Student: A loop histidine, with charged side chains nearby, marks this site on Corynebacterium glycerophosphoryl diester phosphodiesterase.

The target sequence is: MQIIAHRGASGDFPELTMLAFEQAIEQGADAIECDIRLTRDGKVVCVHDPNISRVANGTAIVERSTYDELCSFNFGTAEQPQRPALLDELLELIKAHPTTDLYIETKHLTRWGRMIEEQAVMRLRYAGLIDDPRIHVISFFAPAMIRMREIAPQVDRIFLREESGPIYQRMISKWGNPSGLGLSLTHARLNPDLIAERDLPTYMWTVDEPEDIAWALDMGVDMLATNYPARAREVLAGKL

The starting nanobody is: EVQLVESGGGLVQAGGSLRLSCVASGIIIRDYEMAWYRQPPGNERDWVATINFGRTYYADSVKGRFTVSRDNAKNTLYLQMNSLEPEDTATYYCWDDGFDIWGQGTLVTVSS

Folding the sequences together gives this model.
């Protein structure tokens, strides 16, 4: 079971900062997960919500702000000021750590002309990582899976749709041919047979409690997203 | 196809309470991070509360007064707002991480 640091070591450090990403590696994560958005000036930034007010000391809309404007806010603590990470900075970290995988979740402007998948592909090409098997793209959005298959079919795709049934199973293969499927912890607890029945590797989120981490391991979960990578490592080692 | 519809807003006197609802369709909310934001008149949206798999988080300005919860059987997110103040006057929006979408909002007006 691969331990994926959800937004970095976000249980202990400010989410989606270079500090949280670096600490994920120090805590023994096998991979880092990030969420990406576009700024007004076209930077690919690691921010989960469309508005920064949950994680920063002020409010701004990511898509209406330049990266420099976002950096005028503090995304960390008063003692350890942080800025939102650029995808480029995270890609440099991944290159420096050849055993660490990266899971990139694309976020969308629902009907606007900027496609985050195209920008993510451009950053991957520029970094020399477009053919690297450690890079994965994840999304809940079927058009994103289809788009990624069209523009960069060599990049691994995980489709985070957890709905089940004959219609969705038929559509998944047509909608990007992903190598794995998402299933939340809550849905898996209610219907654990889905882990085995979907015939693809399971990406499970967000699994933080030691009992749930151990359960996910016993159920044959392949990819486990957690806010606490050190805790998950200890559970897998039998120390919790 | 995925929709979020907020309701339960209205006029309330200071010190009063309201419960907001966000009914989701086309998505099963039990498994997603969801949040409440608010937009005061003439201002931008500010984060209020987040729920993520049994964990809840609150802005300092509402901590202890507001409670976010969900009813998985009704596919509905709630915001219980107690001890309301005039500064809580805003349009309240729910947001869904899975599809990165907003509801249409529900107006809360707190009179002094």
């Amino acid at each position: 079971m691969q331990i994926i640091a959800h937004r970095g070591a976000s249980g202990d450090f400010p989410e989606l900062t270079m500090l949280a990403f670096e600490q994920a590696i120090e805590q023994g994560a096998d991979a880092i997960e990030c969420d990406i958005r576009l700024t007004r000036d076209g930077k690919v930034v690691c921010v989960h919500d469309p508005n920064i007010s949950r994680v920063a000391n002020g409010t701004a809309i990511v898509e209406r702000s330049t990266y420099d404007e976002l950096c005028s806010f503090n995304f960390g603590t008063a003692e350890q000021p942080q800025r939102p990470a650029l995808l480029d900075e995270l890609l440099e970290l991944i290159k420096a750590h050849p055993t660490t995988d990266l899971y990139i979740e694309t976020k969308h402007l629902t009907r606007w002309g900027r496609m985050i998948e195209e920008q993510a592909v451009m950053r991957l090409r520029y970094a020399g990582l477009i053919d690297d098997p450690r890079i994965h793209v994840i999304s809940f959005f079927a058009p994103a899976m289809i788009r990624m298959r069209e523009i960069a079919p060599q990049v691994d795709r995980i489709f985070l749709r957890e709905e089940s049934g004959p219609i969705y199973q038929r559509m998944i293969s047509k909608w990007g041919n992903p190598s794995g499927l998402g299933l939340s912890l809550t849905h898996a607890r209610l219907n654990p047979d889905l882990i085995a029945e979907r015939d693809l590797p399971t990406y499970m989120w967000t699994v933080d409690e030691p009992e749930d981490i151990a359960w996910a391991l016993d159920m044959g979960v392949d990819m486990l997203a957690t806010n606490y990578p050190a805790r998950a490592r200890e559970v897998l080692a039998g120390k919790l | 196809e995925v929709q979020l519809v907020e309701s339960g807003g209205g006029l309330v006197q200071a010190g009063g309470s309201l419960r907001l609802s966000c009914v989701a369709s086309g998505i099963i909310i039990r498994d997603y991070e969801m949040a409440w934001y608010r937009q005061p008149p003439g201002n931008e949206r500010d984060w209020v509360a987040t729920i993520n798999f049994g964990r809840t988080y609150y802005a300092d300005s509402v901590k202890g007064r507001f409670t976010v919860s969900r009813d998985n059987a009704k596919n509905t997110l709630y915001l219980q707002m107690n001890s309301l103040e005039p500064e809580d006057t805003a349009t309240y929006y729910c947001w869904d991480d899975g599809f990165d979408i907003w509801g249409q909002g529900t107006l809360v007006t707190v009179s002094s």

How do they meet?

Tutor: That histidine, target His48, touches Trp95 and Asp97 in the binder's CDR3 loop. Numbering is sequential along each chain. The structures are computed, so every binding effect is a prediction rather than a measurement.

Student: In CDR1, binder Arg30 touches target Thr186 and hydrogen-bonds to His187, while binder Tyr32 rests on target Phe140. Is the effect of arginine 30 to leucine plus tyrosine 32 to arginine positive, negative or null?

Tutor: Positive for predicted affinity, so this design becomes the baseline. Binder Leu30 only grazes target Leu190, and the new arginine finds no steady partner, so these contacts don't explain the gain.

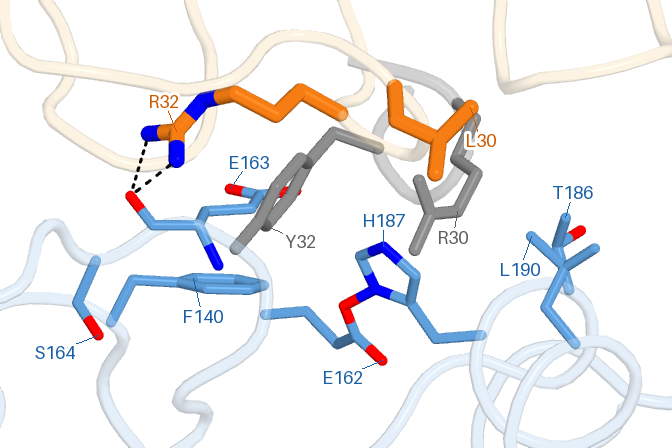
Arginine 30 to leucine and tyrosine 32 to arginine near target Phe140 and His187, with old side chains gray, new ones orange and target residues blue. Here and below, any dashes link polar atoms that lie close in one sampled model; the text counts only contacts that most of the models share.

Student: Binder Phe53 in CDR2 touches target Thr186, and Asp100 in CDR3 forms a salt bridge with target Arg37. What is your verdict on phenylalanine 53 to leucine with aspartate 100 to leucine?

Tutor: Unfavourable; predicted binding drops sharply, and no reliable pose emerges. Leucine cannot pair with arginine's charge, a plausible cause, though either substitution could contribute.

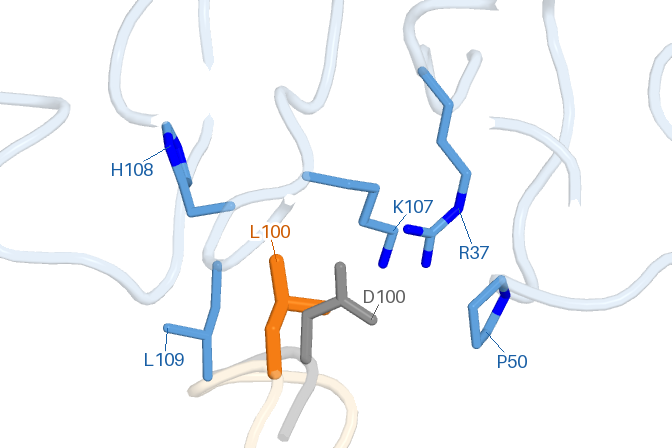
Aspartate 100 to leucine near target Arg37 and Lys107.

Student: Binder Asp97 hydrogen-bonds to target His48 and pairs with Lys107, while binder Gly98 grazes target Phe140. Would aspartate 97 to leucine with glycine 98 to tyrosine hold the target more firmly?

Tutor: No, far less firmly in the prediction, with the binder's placement uncertain. Lost polar bonds or added bulk may be responsible.

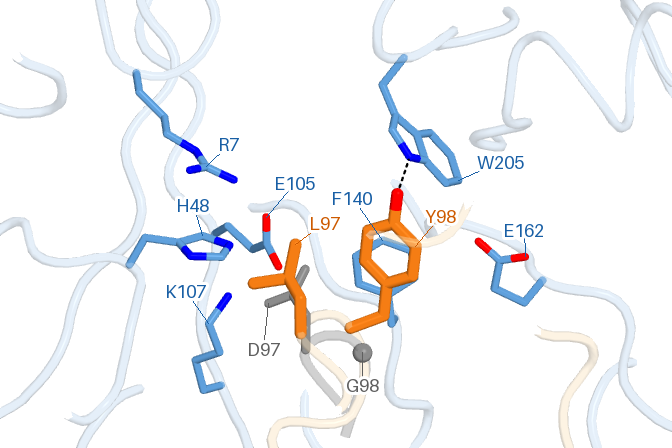
Aspartate 97 to leucine and glycine 98 to tyrosine near target His48, Lys107 and Phe140.

Student: Take leucine 30 to tyrosine, aspartate 97 to threonine and aspartate 100 to tryptophan, replacing partners of target Leu190, Lys107 and Arg37 respectively. True or false: affinity rises.

Tutor: False; computed affinity falls steeply, without a convincing pose. Removing both acids probably costs their salt bridges.

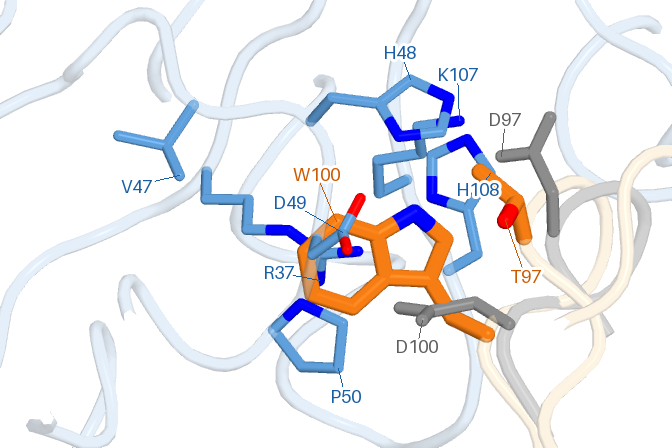
Aspartate 100 to tryptophan and aspartate 97 to threonine, overlaid on the earlier pose near target Arg37 and Lys107.

Student: Binder Trp95 lies against target His48, Asp49 and Pro50. Is tryptophan 95 to asparagine, with glycine 98 to methionine beside target Phe140, worse than the baseline?

Tutor: Yes, it is predicted to be far worse, and its pose is unresolved. Small, polar asparagine likely cannot replace the broad ring, though methionine may also interfere.

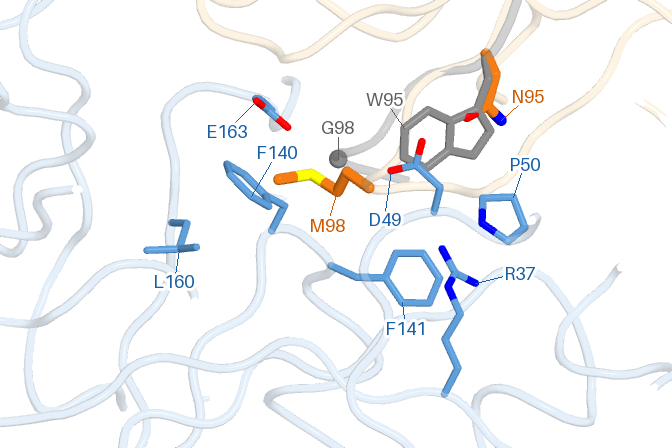
Glycine 98 to methionine and tryptophan 95 to asparagine, overlaid on the earlier pose near target Pro50 and Phe140.

Student: Binder Arg32 lacks a steady partner, and neighbouring Glu33 pairs with target Arg7 near the like-charged Asp49. How does arginine 32 to tyrosine with glutamate 33 to aspartate alter recognition?

Tutor: Modelled recognition worsens greatly. Yet the aspartate keeps the salt bridge, and the tyrosine touches target Phe140 and hydrogen-bonds to Glu162. Binder Asp31 leaves target Thr186, but that hardly explains the drop.

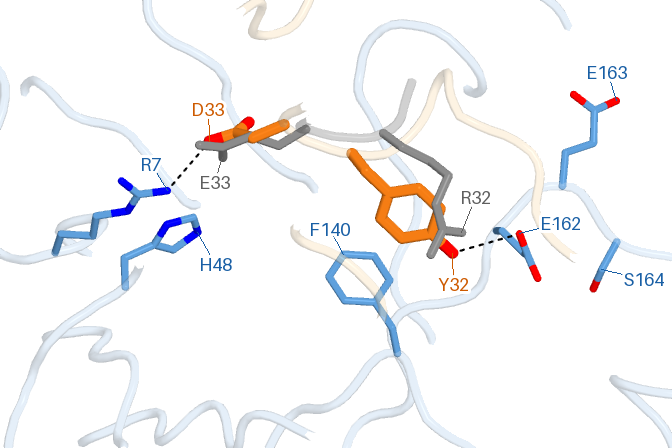
Glutamate 33 to aspartate and arginine 32 to tyrosine near target Arg7, Phe140 and Glu162.

Student: What about glutamate 33 to tyrosine and glycine 98 to leucine, at the contacts with target Arg7 and Phe140: positive, negative or null?

Tutor: Strongly negative for predicted affinity, with no dependable pose. Tyrosine lacks the charge for the salt bridge, and leucine may crowd the loop.

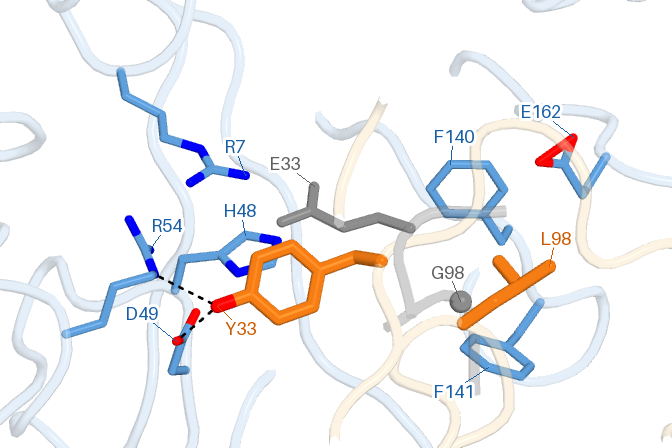
Glutamate 33 to tyrosine and glycine 98 to leucine near target Arg7 and Phe140.

Student: How would you judge arginine 32 to histidine with glutamate 33 to aspartate, again replacing the unpaired arginine and the partner of target Arg7?

Tutor: Neutral; predicted binding is about flat, and the baseline stays. The salt bridge persists, the histidine meets target Phe140 and Glu162, and binder Phe53 gains target Ser184 and Trp205. Alongside this aspartate, histidine therefore does better than tyrosine, despite making similar contacts.

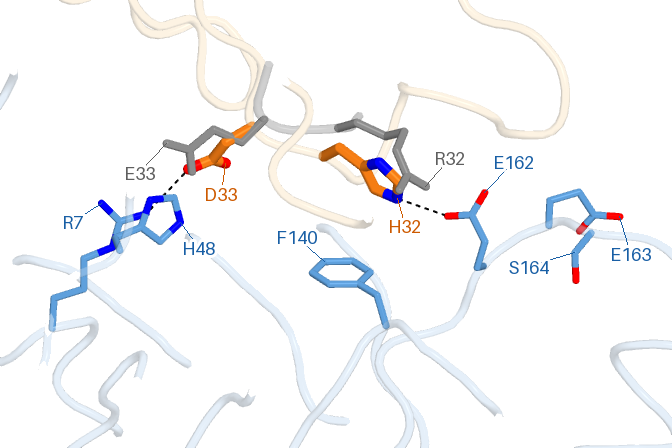
Glutamate 33 to aspartate and arginine 32 to histidine near target Arg7, Phe140 and Glu162.

Student: Binder Ile28 and Arg32 have no lasting contacts, while binder Phe99 lies against target Phe140 and Phe141. Would isoleucine 28 to threonine, arginine 32 to histidine and phenylalanine 99 to tyrosine grip more firmly?

Tutor: Yes, more firmly by prediction, and all three enter the baseline. The threonine brushes target Glu162 and Glu163, and the histidine rests on Phe140. The tyrosine packs against target Leu109 and Phe141 and hydrogen-bonds to Glu162 and Tyr168. A ring with a hydroxyl plausibly suits this partly polar patch, though its contribution isn't isolated.

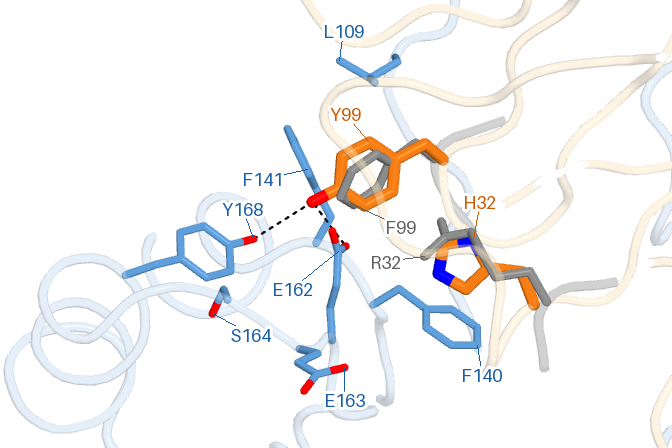
Phenylalanine 99 to tyrosine and arginine 32 to histidine near target Phe140, Glu162 and Tyr168.

Student: Binder Leu30 now touches target His187 and Leu190, and binder Asp97 still engages target His48 and Lys107. True or false: leucine 30 to methionine with aspartate 97 to glutamine boosts affinity.

Tutor: False; predicted affinity goes down. Methionine keeps the same partners. Glutamine still bonds to target His48 but loses the Lys107 salt bridge, which may outweigh any relief from repulsion by target Glu105.

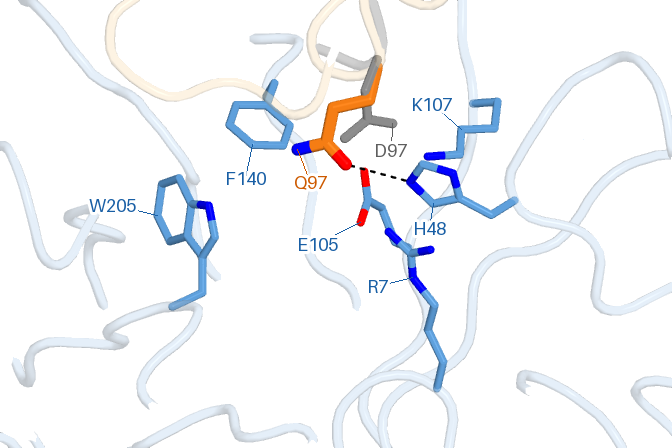
Aspartate 97 to glutamine near target His48, Glu105 and Lys107.

Student: Consider threonine 28 to phenylalanine, glutamate 33 to serine and phenylalanine 53 to tryptophan. The old residues meet target Glu162, Arg7 and Trp205 respectively. Is this design worse than the baseline?

Tutor: Yes, far worse as modelled, with no settled pose. The missing charge or the larger rings could be responsible.

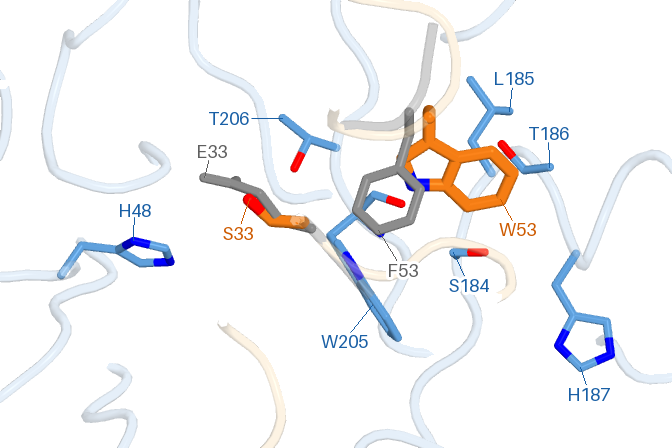
Phenylalanine 53 to tryptophan and glutamate 33 to serine, overlaid on the earlier pose near target His48 and Trp205.

Student: Binder Tyr99 bonds to target Glu162 and Tyr168, and binder Asp100 to target Arg37. How does tyrosine 99 to isoleucine with aspartate 100 to serine alter recognition?

Tutor: Predicted recognition worsens sharply, leaving the pose uncertain. Neither replacement seems able to reproduce those bonds.

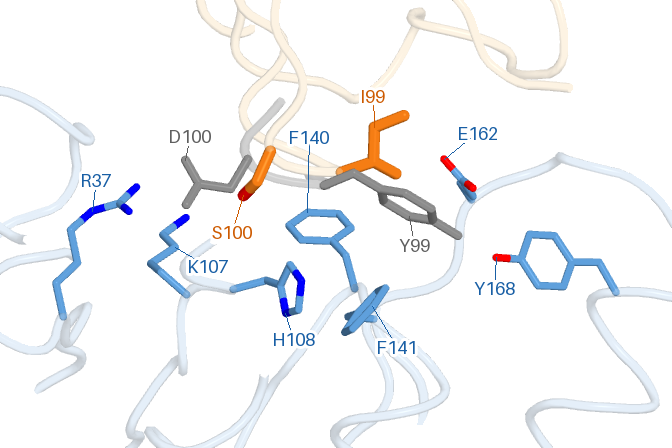
Tyrosine 99 to isoleucine and aspartate 100 to serine near target Arg37, Phe141 and Tyr168.

Student: Is aspartate 97 to glutamine with tyrosine 99 to valine, replacing partners of target Lys107 and Tyr168, positive, negative or null?

Tutor: Strongly negative for computed affinity. Glutamine again loses the salt bridge, and valine only skims target His108 and Phe141. The drop exceeds that of the earlier glutamine design, suggesting the tyrosine matters, although position 30 also differs.

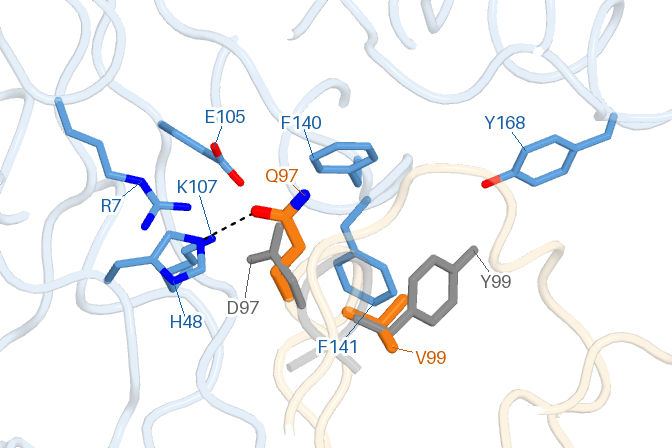
Aspartate 97 to glutamine and tyrosine 99 to valine near target His48, Lys107 and Phe141.

Student: Binder Thr50 in CDR2 brushes target Arg54. What is your verdict on threonine 50 to histidine with aspartate 100 to tyrosine, replacing the partner of target Arg37?

Tutor: Unfavourable; expected binding falls a long way, with no credible pose. The lost salt bridge is again a suspect, alongside added bulk.

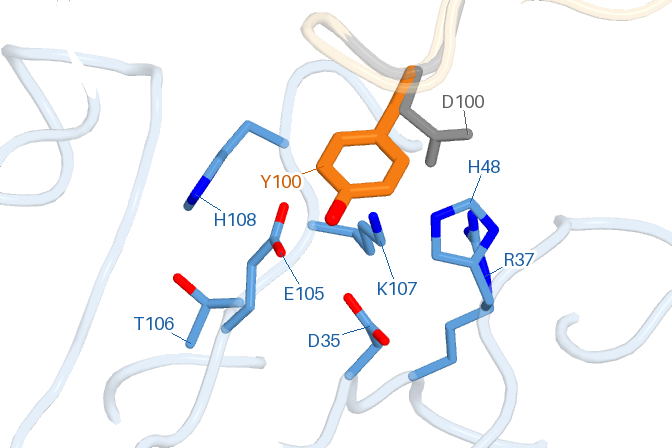
Aspartate 100 to tyrosine, overlaid on the earlier pose near target Arg37 and Lys107.

Student: Would threonine 50 to valine, aspartate 97 to tyrosine and aspartate 100 to serine, at the contacts with target Arg54, Lys107 and Arg37, hold more firmly?

Tutor: No, much less firmly by prediction, and the binder cannot be placed reliably. Neutral side chains probably leave target Lys107 and Arg37 without charged partners on the binder.

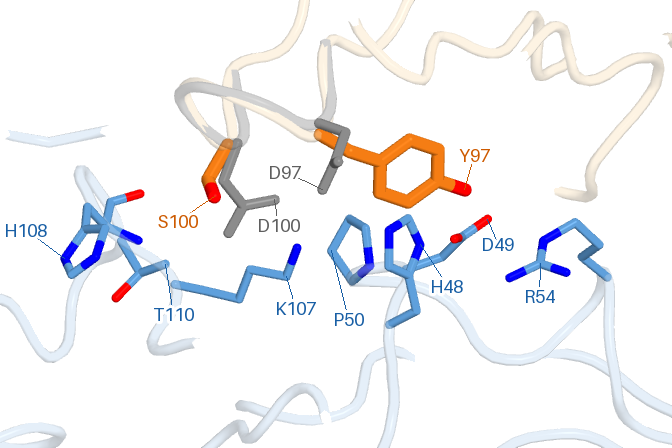
Aspartate 97 to tyrosine and aspartate 100 to serine, overlaid on the earlier pose near target His48 and Lys107.

Student: Binder Phe53 rests on target Ser184 and Trp205, and binder Gly98 grazes target Phe140. True or false: phenylalanine 53 to glycine with glycine 98 to proline boosts affinity.

Tutor: True, predicted affinity goes up, and both join the baseline. The new glycine makes no steady contact, but proline packs against target Phe140, and binder Glu33 now touches target His48. Proline may also stiffen CDR3, though neither substitution can take sole credit.

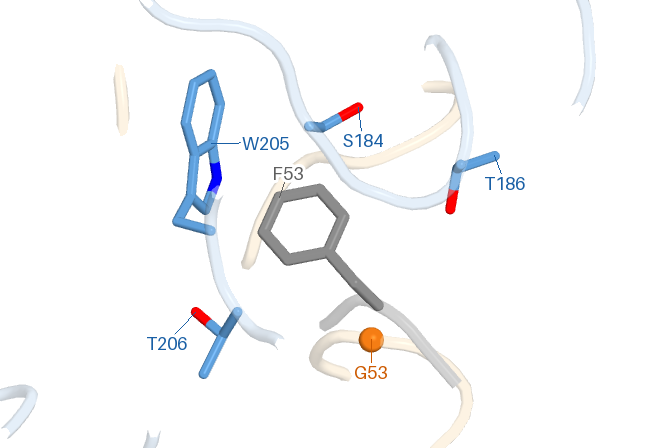
Phenylalanine 53 to glycine near target Ser184 and Trp205.

Student: Binder Asp31 hydrogen-bonds to target Ser184 and His187, while binder Thr28 and Pro98 meet target Glu162 and Phe140 respectively. How do threonine 28 to histidine, aspartate 31 to leucine and proline 98 to glutamate alter recognition?

Tutor: Modelled recognition worsens greatly. The histidine skims target Glu163, and the leucine touches target Glu162, Thr186 and His187 without hydrogen bonds. The glutamate still meets target Phe140 but sits near Glu162. Lost bonds and charge repulsion are plausible causes.

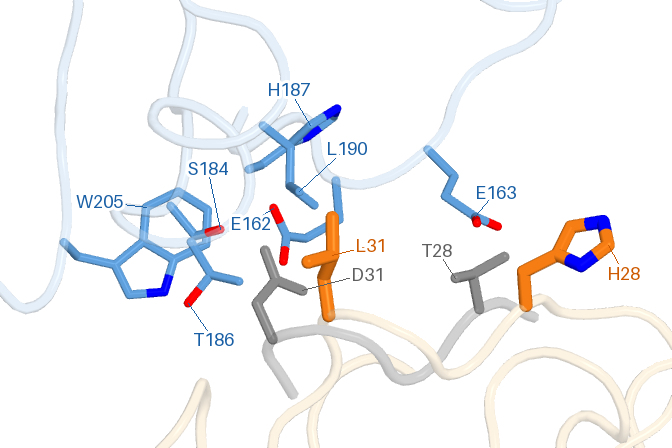
Aspartate 31 to leucine and threonine 28 to histidine near target Glu163, Ser184 and His187.

Student: Which design is best overall?

Tutor: The one carrying Thr28, Leu30, His32, Gly53, Pro98 and Tyr99. It has a confidently modelled interface and is predicted to bind far better than the start.

Its sequence is: EVQLVESGGGLVQAGGSLRLSCVASGITILDHEMAWYRQPPGNERDWVATINGGRTYYADSVKGRFTVSRDNAKNTLYLQMNSLEPEDTATYYCWDDPYDIWGQGTLVTVSS

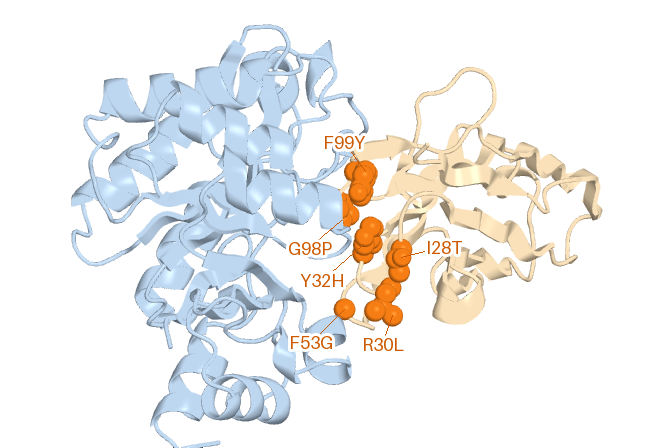
The final complex, with the target pale blue, the binder pale orange and side chains that differ from the start as orange spheres.

Student: What does this target want from a binder?

Tutor: The predictions favour acids at binder positions 33, 97 and 100, facing target Arg7, Lys107 and Arg37, and a hydrogen-bonding residue at 31 for target Ser184 and His187. They favour tryptophan at 95 against target His48 to Pro50, and histidine at 32, proline at 98 and tyrosine at 99 around target Glu162, Phe140 and Phe141. In the final model, the histidine rather than the tyrosine bonds to target Glu162. The binder's framework residues Tyr37, Arg45, Trp47 and Trp102 also contribute contacts, though they are untested.

The predictions disfavour designs that remove those acids, put bulky or acidic side chains at 98, or lose the rings at 95 or 99. Because the substitutions come in groups, each preference is an inference, and keeping the salt bridges has the most consistent support.